# Editing a Nanobody Against a WYL Domain: A Worked Example

The target is a WYL domain-containing protein from bacteria, and the sequence shown may be one domain of a longer chain. WYL domains are often found in bacterial transcription regulators. The binder is a nanobody, a single antibody domain that meets its target mainly through three loops, CDR1, CDR2 and CDR3. Both chains are numbered sequentially from their first residue.

Target sequence: MVNTHDLIAQAIREKKQITAYYQDYFREMCPHALGTKKGKPQALFYQFGGESSKGQVFPGSDTNWRCIPIEGLVGVTIREGEWYTANNHSRAQTCIDYIEVEVSI

Starting binder sequence: DVQLQASGGGSVQAGGSLRLSCVASQNISNFKAMGWYRQVPGSQRERVALILNGQIFYAGSVEGRFTISRDNAKNSIYLQMNNLKPEDSAVYYCRAYVGSSYWGQGTQVTVSS

Here is the predicted structure of the unmutated complex.
């Protein structure tokens, strides 16, 4: 069984979408970076679909960036699809202390 | 718009079994996620069982005792609860995701020692 870390790393390298549950919400996301934060595996996602505690999520909203400890993800699946991102992810730079894998521009 | 109708709760002695049912108002074959949650007064709802993208996940406290299943022909999901314990007492809710989240009405499960 391929673990969550390796699936996210693969999706980053191949620019594939991730679906998963996080904090009991279904999330459709594009992973941008994977690494560690304070010694724990963590990843930066752009959520373009699904839900959050604030309701349905659409591309281009105010709060698309997600900084997620990957141990909290359930049922991670990678899939083909349109790549979603935004140019304004400066606050996402505090998400990961040591980057292991990140998307290529 | 999806309506979910949960049923099958009741009172049972410890070690007993119950089967909860949740009937959807439409075809469930294309639902992305379906699951059961439970809530004790004063606490947040806890996920008990989840079907997500064809995979099944359980909370650790119920694994091996509870089984989630679905029957697409009856637009239903089920929770078979075996070897029930007093700490399983709660209101149980079904939930589905298809574009948005929908919740069923709760059904009370009470397990006496």
């Amino acid at each position: 069984m391929v673990n969550t870390h390796d699936l996210i790393a693969q999706a980053i390298r191949e620019k594939k979408q991730i679906t998963a549950y996080y904090q009991d919400y279904f999330r459709e996301m594009c992973p941008h970076a994977l690494g560690t934060k304070k010694g724990k595996p963590q990843a930066l996602f752009y959520q373009f679909g699904g839900e959050s505690s604030k309701g349905q999520v659409f591309p281009g909203s105010d709060t698309n960036w997600r900084c997620i400890p990957i141990e909290g993800l359930v049922g991670v699946t990678i899939r083909e699809g349109e790549w979603y991102t935004a140019n304004n992810h400066s606050r996402a730079q505090t998400c990961i202390d040591y980057i292991e894998v990140e998307v290529s521009i | 718009d999806v309506q979910l109708q949960a049923s099958g709760g009741g009172s049972v002695q410890a070690g007993g079994s119950l089967r909860l049912s949740c009937v959807a108002s439409q075809n469930i074959s294309n639902f992305k996620a379906m699951g059961w949650y439970r809530q004790v007064p004063g606490s947040q709802r806890e996920r008990v069982a989840l079907i997500l993208n064809g995979q099944i996940f359980y909370a650790g406290s119920v694994e091996g005792r509870f089984t989630i299943s679905r029957d697409n022909a009856k637009n239903s999901i089920y929770l078979q609860m075996n070897n029930l314990k007093p700490e399983d007492s709660a209101v149980y809710y079904c939930r589905a995701y298809v574009g948005s989240s929908y919740w069923g009405q709760g059904t009370q499960v009470t397990v006496s020692s």

The site on the target combines strand residues (Thr19, Ala20, Tyr21, Phe26, Glu28 and Thr77) with loop residues (Asp24, Gly50, Glu51, Gln56, Val74, Gly75 and Val76). Tyr21 and Phe26 offer aromatic surface, while Asp24, Glu28 and Glu51 bring negative charge.

In the starting design, the binder's CDR2 covers much of the greasy surface: Leu50 lies against the target's Tyr21, Leu52 against Ala20, Tyr21, Phe26 and Gly75, and Phe57 against Val74 and Gly75. CDR3 reaches the polar side, where Arg95, Tyr97, Gly99 and Ser101 meet Asp24, Phe26, Gly50, Glu51 and Gln56. From the framework, Arg47 forms a salt bridge with Asp24.

Every structure here is computed, not measured, and so is every change in binding, which reflects how a structure prediction model rates each variant's interface. Whether any of these designs binds in reality is unknown. Each trial edits the baseline, meaning the best design so far.

Trial 1. The edits were threonine in place of Leu50 in CDR2 and tyrosine in place of Gly99 in CDR3. Predicted affinity fell, and the starting design remained the baseline. Leu50 had rested on the target's Tyr21, and the backbone of Gly99 had hydrogen-bonded to Gln56. The model could not place either new residue reliably, so their contacts are unknown. Threonine is smaller and more polar than leucine, which may have weakened the packing on Tyr21, but the two edits cannot be separated.

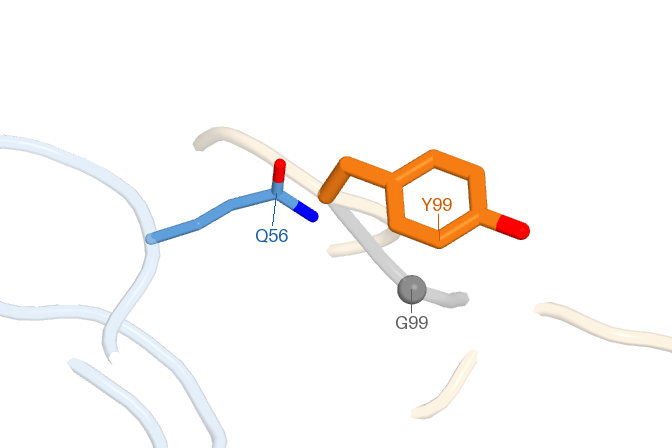
Close-up of tyrosine in place of the binder's Gly99, near the target's Gln56; the old side chain is gray, the new one orange and the target's residues blue. Dashes in these pictures mark polar contacts in a single prediction; the text counts only contacts that most of the models share.

Trial 2. Tryptophan was placed at Leu50 and valine at Arg95, in CDR3. The pair lowered predicted affinity, so the baseline did not change. In the baseline, the side chain of Arg95 hydrogen-bonded to the backbone of the target's Asp24, while Leu50 packed against Tyr21. No trustworthy position was modelled for either replacement. Valine's side chain cannot form hydrogen bonds, a likely handicap beside Asp24, though tryptophan's share of the loss is unknown.

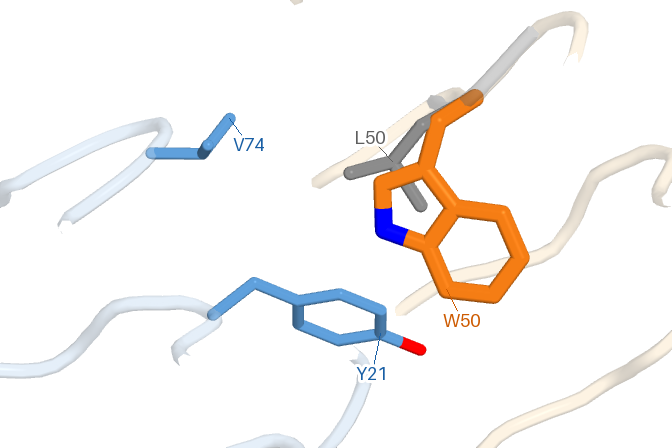
Close-up of tryptophan in place of the binder's Leu50, laid onto the earlier design's pose, with the target's Tyr21 and Val74.

Trial 3. This trial put phenylalanine in place of Leu52 and aspartate in place of Gln55, both in CDR2. Predicted affinity fell again, and the starting design stayed in place. Leu52 had been among the most buried-looking contacts, touching the target's Ala20, Tyr21, Phe26 and Gly75, whereas Gln55 only grazed Gly75. The variant's own contacts could not be modelled with confidence. Phenylalanine is bulkier than leucine and may have fitted poorly among so many neighbors, but aspartate could also have contributed.

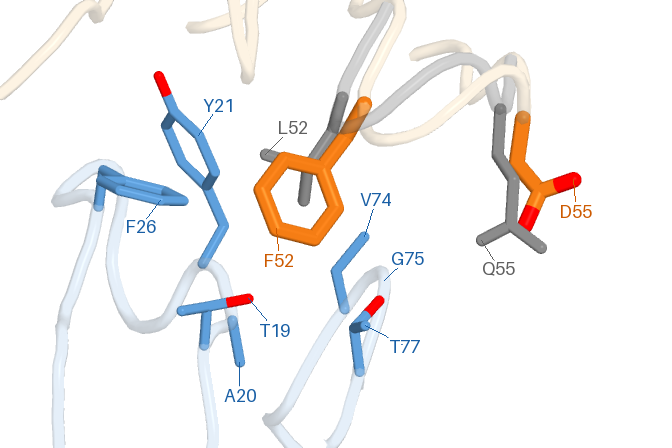
Close-up of phenylalanine in place of the binder's Leu52 and aspartate in place of Gln55, with the target's Thr19, Ala20, Tyr21, Phe26, Val74, Gly75 and Thr77.

Trial 4. Asparagine in place of Arg95 was combined with valine in place of Tyr97, its near neighbor in CDR3. With both edits, predicted affinity fell and the baseline held. Tyr97 had packed on the target's Phe26, Gly50 and Glu51, and Arg95 had bonded to the backbone of Asp24. What the replacements touched is uncertain. Valine is much smaller than tyrosine and has no aromatic ring, so it probably covered Phe26 less well; how much asparagine mattered cannot be told.

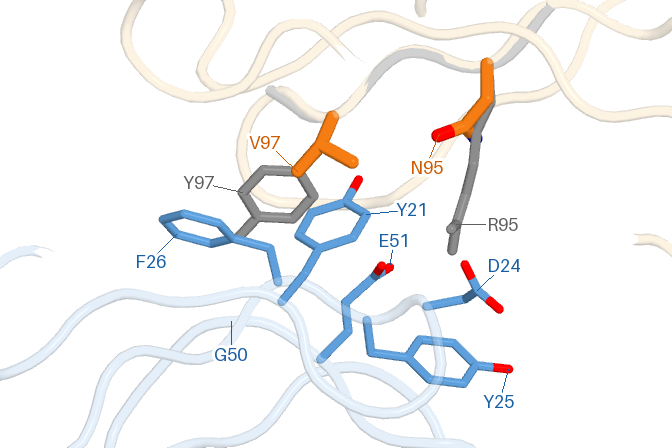
Close-up of asparagine in place of the binder's Arg95 and valine in place of Tyr97, laid onto the earlier design's pose, with the target's Tyr21, Asp24, Tyr25, Phe26, Gly50 and Glu51.

Trial 5. A single edit put leucine in place of Phe57, at the far end of CDR2. It lowered predicted affinity, and Phe57 was retained. The phenylalanine had packed on the target's Val74 and Gly75. Leucine is also hydrophobic, and since its placement was not modelled dependably, the contacts do not explain the fall.

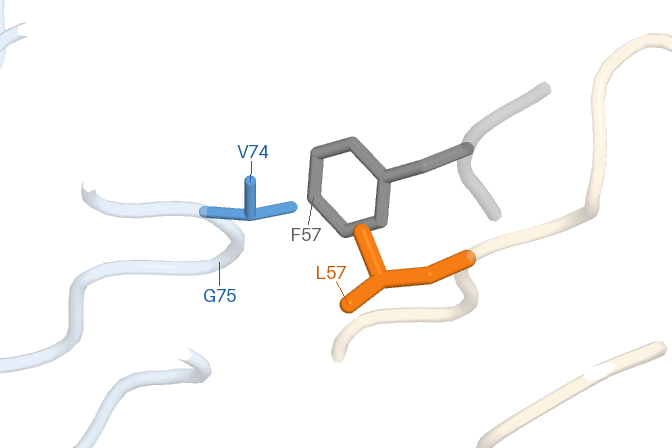
Close-up of leucine in place of the binder's Phe57, with the target's Val74 and Gly75.

Trial 6. Here Arg95 was edited alone, with leucine in its place. Predicted affinity fell, leaving the baseline as it was. The arginine side chain had hydrogen-bonded to the backbone of the target's Asp24; the leucine had no reliable modelled position. Leucine has neither a charge nor a hydrogen-bonding group in its side chain, so the loss of that bond is a reasonable explanation.

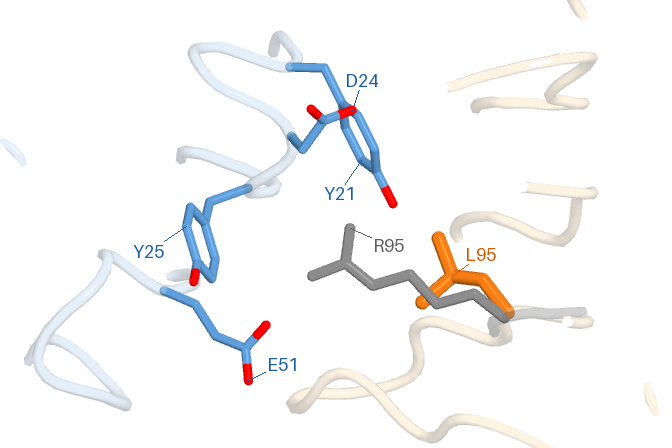
Close-up of leucine in place of the binder's Arg95, laid onto the earlier design's pose, with the target's Tyr21, Asp24, Tyr25 and Glu51.

Trial 7. Asparagine took the place of Leu50, this time with no second edit. The result was a fall in predicted affinity, and the starting design was kept. Leu50's contact was with the aromatic Tyr21 of the target, and no secure contact could be assigned to asparagine. A polar side chain is probably a weaker partner than leucine for that surface.

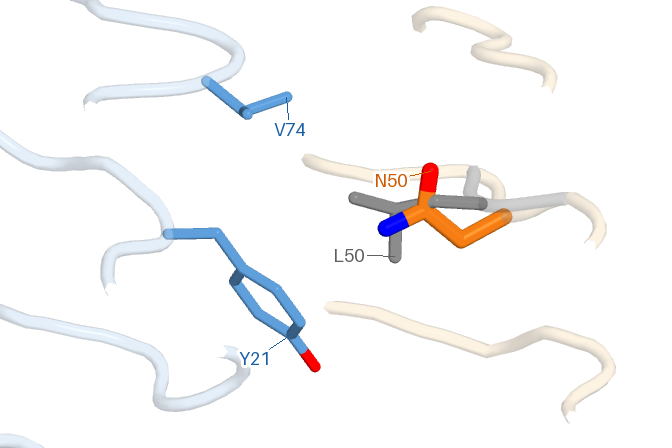
Close-up of asparagine in place of the binder's Leu50, laid onto the earlier design's pose, with the target's Tyr21 and Val74.

Trial 8. The edit was isoleucine in place of Leu52. Predicted affinity rose, and this variant became the new baseline. Isoleucine kept the packing on the target's Ala20, Tyr21 and Phe26 but gave up the contact with Gly75. Nearby, the binder's Asn53 gained a side-chain hydrogen bond to the backbone of Gly75 and packed on Thr77. Lys32, in CDR1, no longer sat close to the target's Arg79, and easing that repulsion between like charges may have helped.

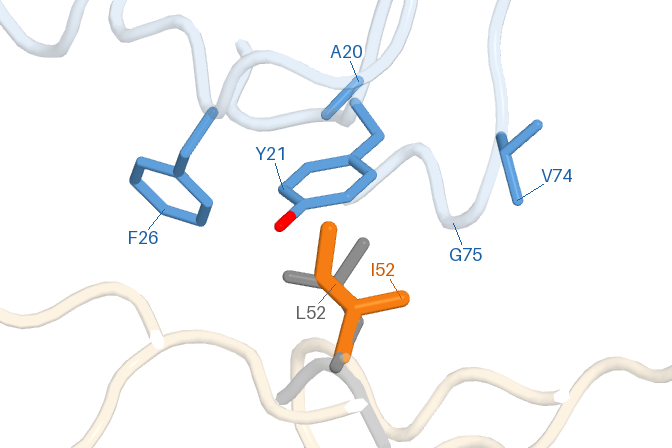
Close-up of isoleucine in place of the binder's Leu52, with the target's Ala20, Tyr21, Phe26, Val74 and Gly75.

Trial 9. Lysine was placed at Arg95. Predicted affinity rose once more, and the lysine was carried forward with Ile52. Like the arginine before it, Lys95 hydrogen-bonded through its side chain to the backbone of the target's Asp24. Lysine preserves the positive charge, which suits a site beside an aspartate, but the contacts do not show why it should surpass arginine.

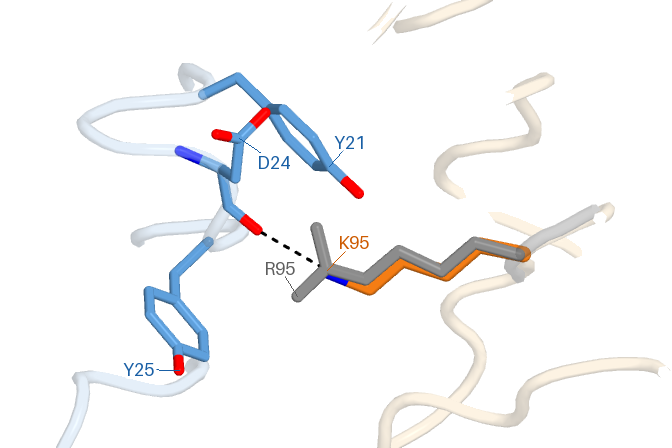
Close-up of lysine in place of the binder's Arg95, with the target's Tyr21, Asp24 and Tyr25.

Trial 10. Methionine replaced Tyr97 and aspartate replaced Gly99. Predicted affinity fell sharply, so neither edit was kept. The listed contacts hardly suffered: Met97 still packed on the target's Phe26 and Glu51 and added Gly50, the backbone of residue 99 still bonded to Gln56, and the binder's Lys32 gained a salt bridge with Glu28. Loss of the tyrosine's aromatic ring against Phe26 may be part of the cause, but the pair leaves this unresolved.

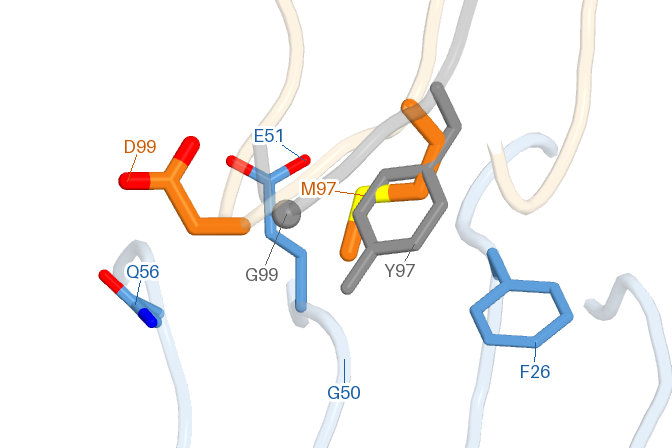
Close-up of methionine in place of the binder's Tyr97 and aspartate in place of Gly99, with the target's Phe26, Gly50, Glu51 and Gln56.

Trial 11. Glutamate in place of Gln55 was paired with asparagine in place of Gly99. This too brought a large fall in predicted affinity, and the baseline was unchanged. Gln55 had made only light contact with the target's Gly75, Val76 and Thr77, and glutamate kept just the touch on Gly75. The backbone bond from residue 99 to Gln56 survived, and Lys32 again paired with Glu28. Asparagine adds a side chain where glycine has none, which might have caused crowding, though glutamate could equally be at fault.

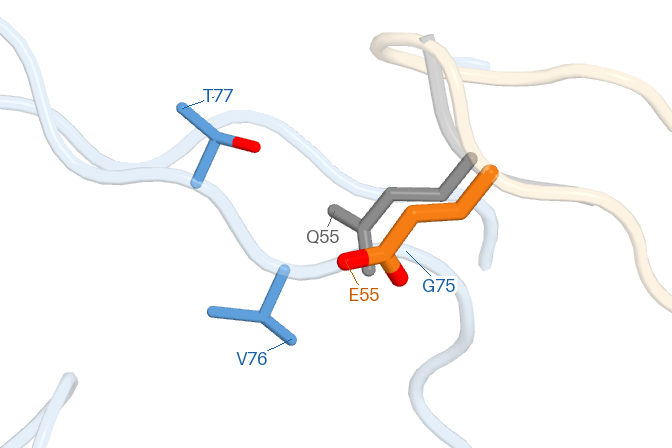
Close-up of glutamate in place of the binder's Gln55, with the target's Gly75, Val76 and Thr77.

Trial 12. Serine went in place of Asn53 in CDR2 and lysine in place of Ser100 in CDR3. Together they raised predicted affinity, and both joined the baseline. Asn53 had hydrogen-bonded to the target's Thr19, Thr77 and the backbone of Gly75; Ser53 merely brushed the two threonines. At the other position, a hydrogen bond from Ser100 to Gln56 gave way to packing by Lys100 on the same residue. The longer lysine may have covered Gln56 better, outweighing what was lost at position 53, but the pair does not prove it.

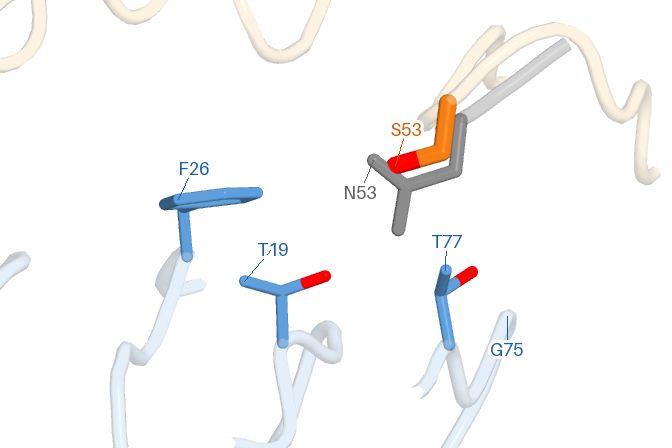
Close-up of serine in place of the binder's Asn53, with the target's Thr19, Phe26, Gly75 and Thr77.

Trial 13. Threonine was substituted for Lys100. Predicted affinity fell, and the lysine stayed. Thr100 still packed on the target's Gln56 and even gained a hydrogen bond to Glu51, while the binder's Arg47 lost its packing on Tyr21. The new bond evidently did not compensate. Threonine is shorter and uncharged, and losing lysine's positive charge on this acidic side of the site is a possible reason.

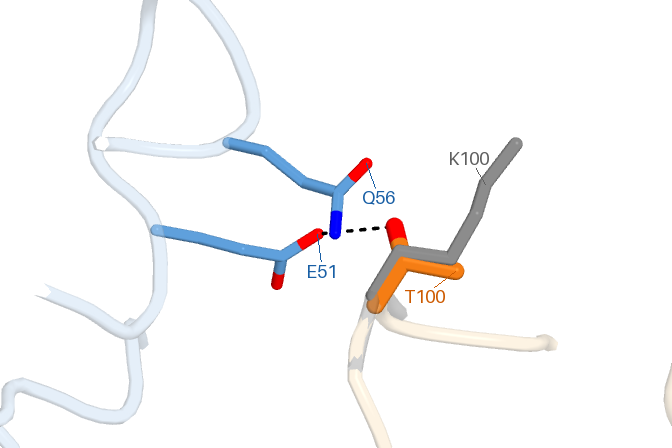
Close-up of threonine in place of the binder's Lys100, with the target's Glu51 and Gln56.

Trial 14. Tyrosine was tried in place of Ser53. Predicted affinity dropped by a large margin, and the baseline kept its serine. Ser53 had touched the target's Thr19 and Thr77 only lightly, and the tyrosine could not be positioned with confidence. Its bulk is the likeliest problem at a spot where a small residue had been accommodated.

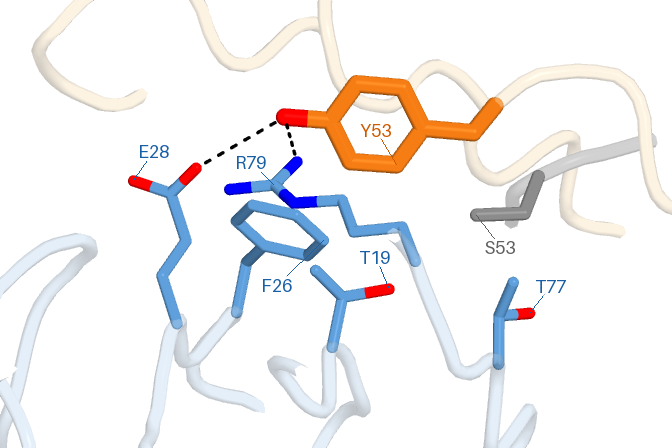
Close-up of tyrosine in place of the binder's Ser53, with the target's Thr19, Phe26, Glu28, Thr77 and Arg79.

Trial 15. In CDR1, serine was put in place of Lys32. The consequence was another large fall in predicted affinity, and Lys32 was retained. Both residues were modelled packing on the target's Phe26, so the type of contact did not change. Serine is far shorter, however, and probably covers less of that ring than lysine's long chain.

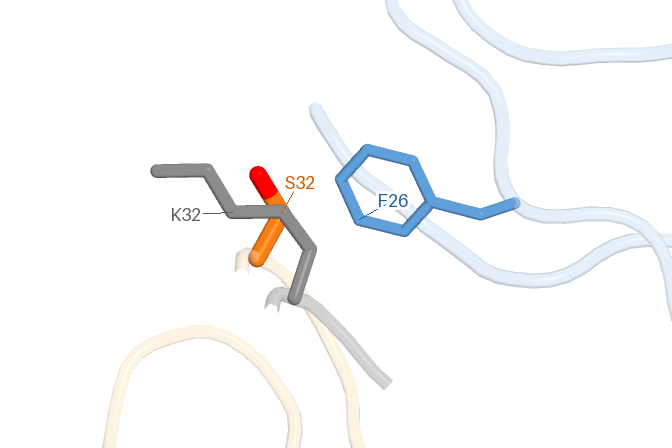
Close-up of serine in place of the binder's Lys32, with the target's Phe26.

Trial 16. Valine was introduced in place of Ile52. Predicted affinity fell, and isoleucine kept its place. Valine held on to the target's Tyr21 and Phe26 and touched Gly75, but lost Ala20. A new hydrogen bond between the binder's Tyr37 and the target's Tyr21 did not make up the difference. Being slightly smaller, valine may have filled this pocket less completely.

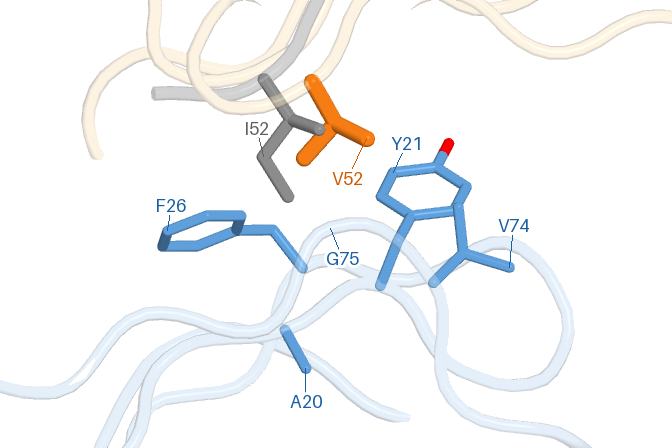
Close-up of valine in place of the binder's Ile52, with the target's Ala20, Tyr21, Phe26, Val74 and Gly75.

Trial 17. The edit was threonine in place of Ser101, near the end of CDR3. It reduced predicted affinity, and the baseline stood. Both hydrogen bonds to the target's Glu51, one from the backbone and one from the side chain, were preserved, but the binder's Arg47 no longer packed on Tyr21. Threonine's extra methyl group may have disturbed a close fit.

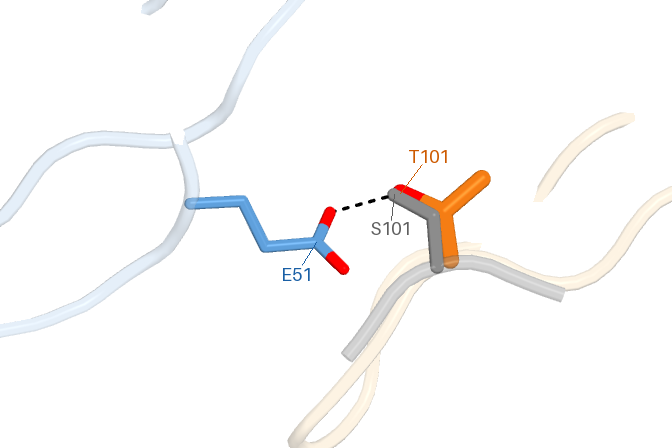
Close-up of threonine in place of the binder's Ser101, with the target's Glu51.

Trial 18. Glutamate was placed at Phe57. Predicted affinity was essentially unchanged, so the baseline was not replaced. Glu57 kept contact with the target's Val74 but not Gly75. Meanwhile the binder's Gln55 packed on Gly75, and Tyr37 gained a hydrogen bond to Tyr21. These gains may have offset the lost phenylalanine packing.

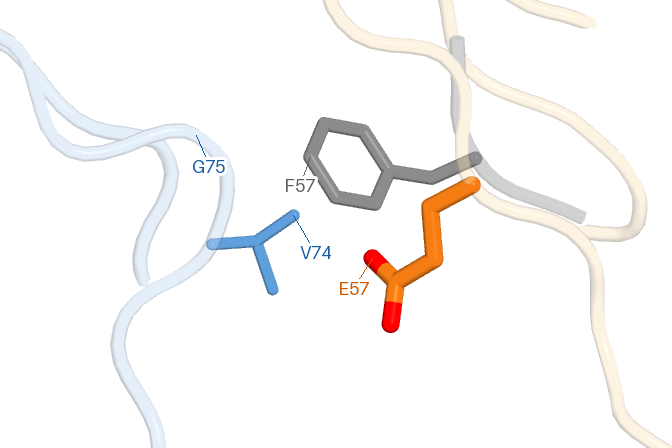
Close-up of glutamate in place of the binder's Phe57, with the target's Val74 and Gly75.

The overall best design is therefore the baseline set in Trial 12. It differs from the start by isoleucine at 52, serine at 53, lysine at 95 and lysine at 100. Its predicted affinity is far higher than that of the starting design, although the modelled interface carries only moderate confidence.

Final binder sequence: DVQLQASGGGSVQAGGSLRLSCVASQNISNFKAMGWYRQVPGSQRERVALIISGQIFYAGSVEGRFTISRDNAKNSIYLQMNNLKPEDSAVYYCKAYVGKSYWGQGTQVTVSS

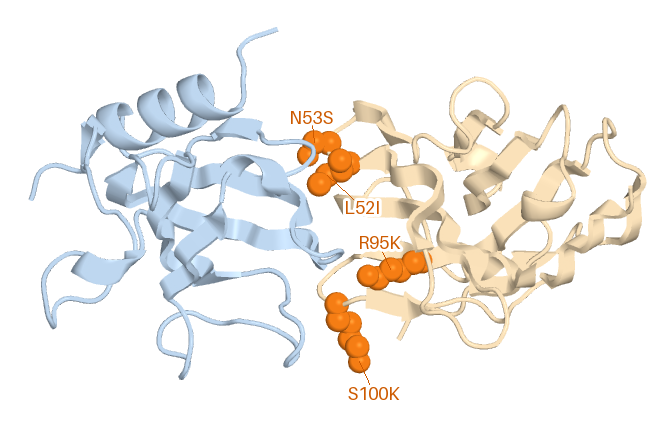
The whole final complex, with the target in pale blue, the binder in pale orange and the side chains that differ from the start as orange spheres.

## What this target wants from a binder

The predictions favor a hydrophobic center in CDR2. Leucine at 50 suits the target's Tyr21; asparagine was worse there on its own, and threonine and tryptophan were worse in pairs. At 52, isoleucine was preferred to both leucine and valine, so shape matters as well as greasiness. Phenylalanine failed there too, but alongside a second edit.

Around that center, the predictions favor positive charge. Lysine at 95 reaches the backbone of Asp24 and was preferred to arginine, while leucine, which cannot make that bond, was worse. Lysine at 100 was better than threonine; its advantage over serine was seen only together with the edit at 53. Lysine at 32 was strongly preferred to serine beside Phe26.

CDR3 also appears to need tyrosine at 97, against Phe26, and glycine at 99, whose backbone meets Gln56. Every replacement at these two positions lowered predicted affinity, but always in company with another edit. Serine at 101, bonded to Glu51, was better than threonine.

Position 53 favors a small residue over tyrosine. Position 57 is less clear: leucine was worse in the starting design, yet glutamate was tolerated in the final one. Acidic residues at 55 appeared only in losing pairs, so caution is sensible there.

The broader lesson is that a new hydrogen bond or salt bridge did not guarantee a better prediction. The predictions favor keeping the fitted hydrophobic core and the lysines around it, and avoiding added bulk at 53 and polar substitution at 50.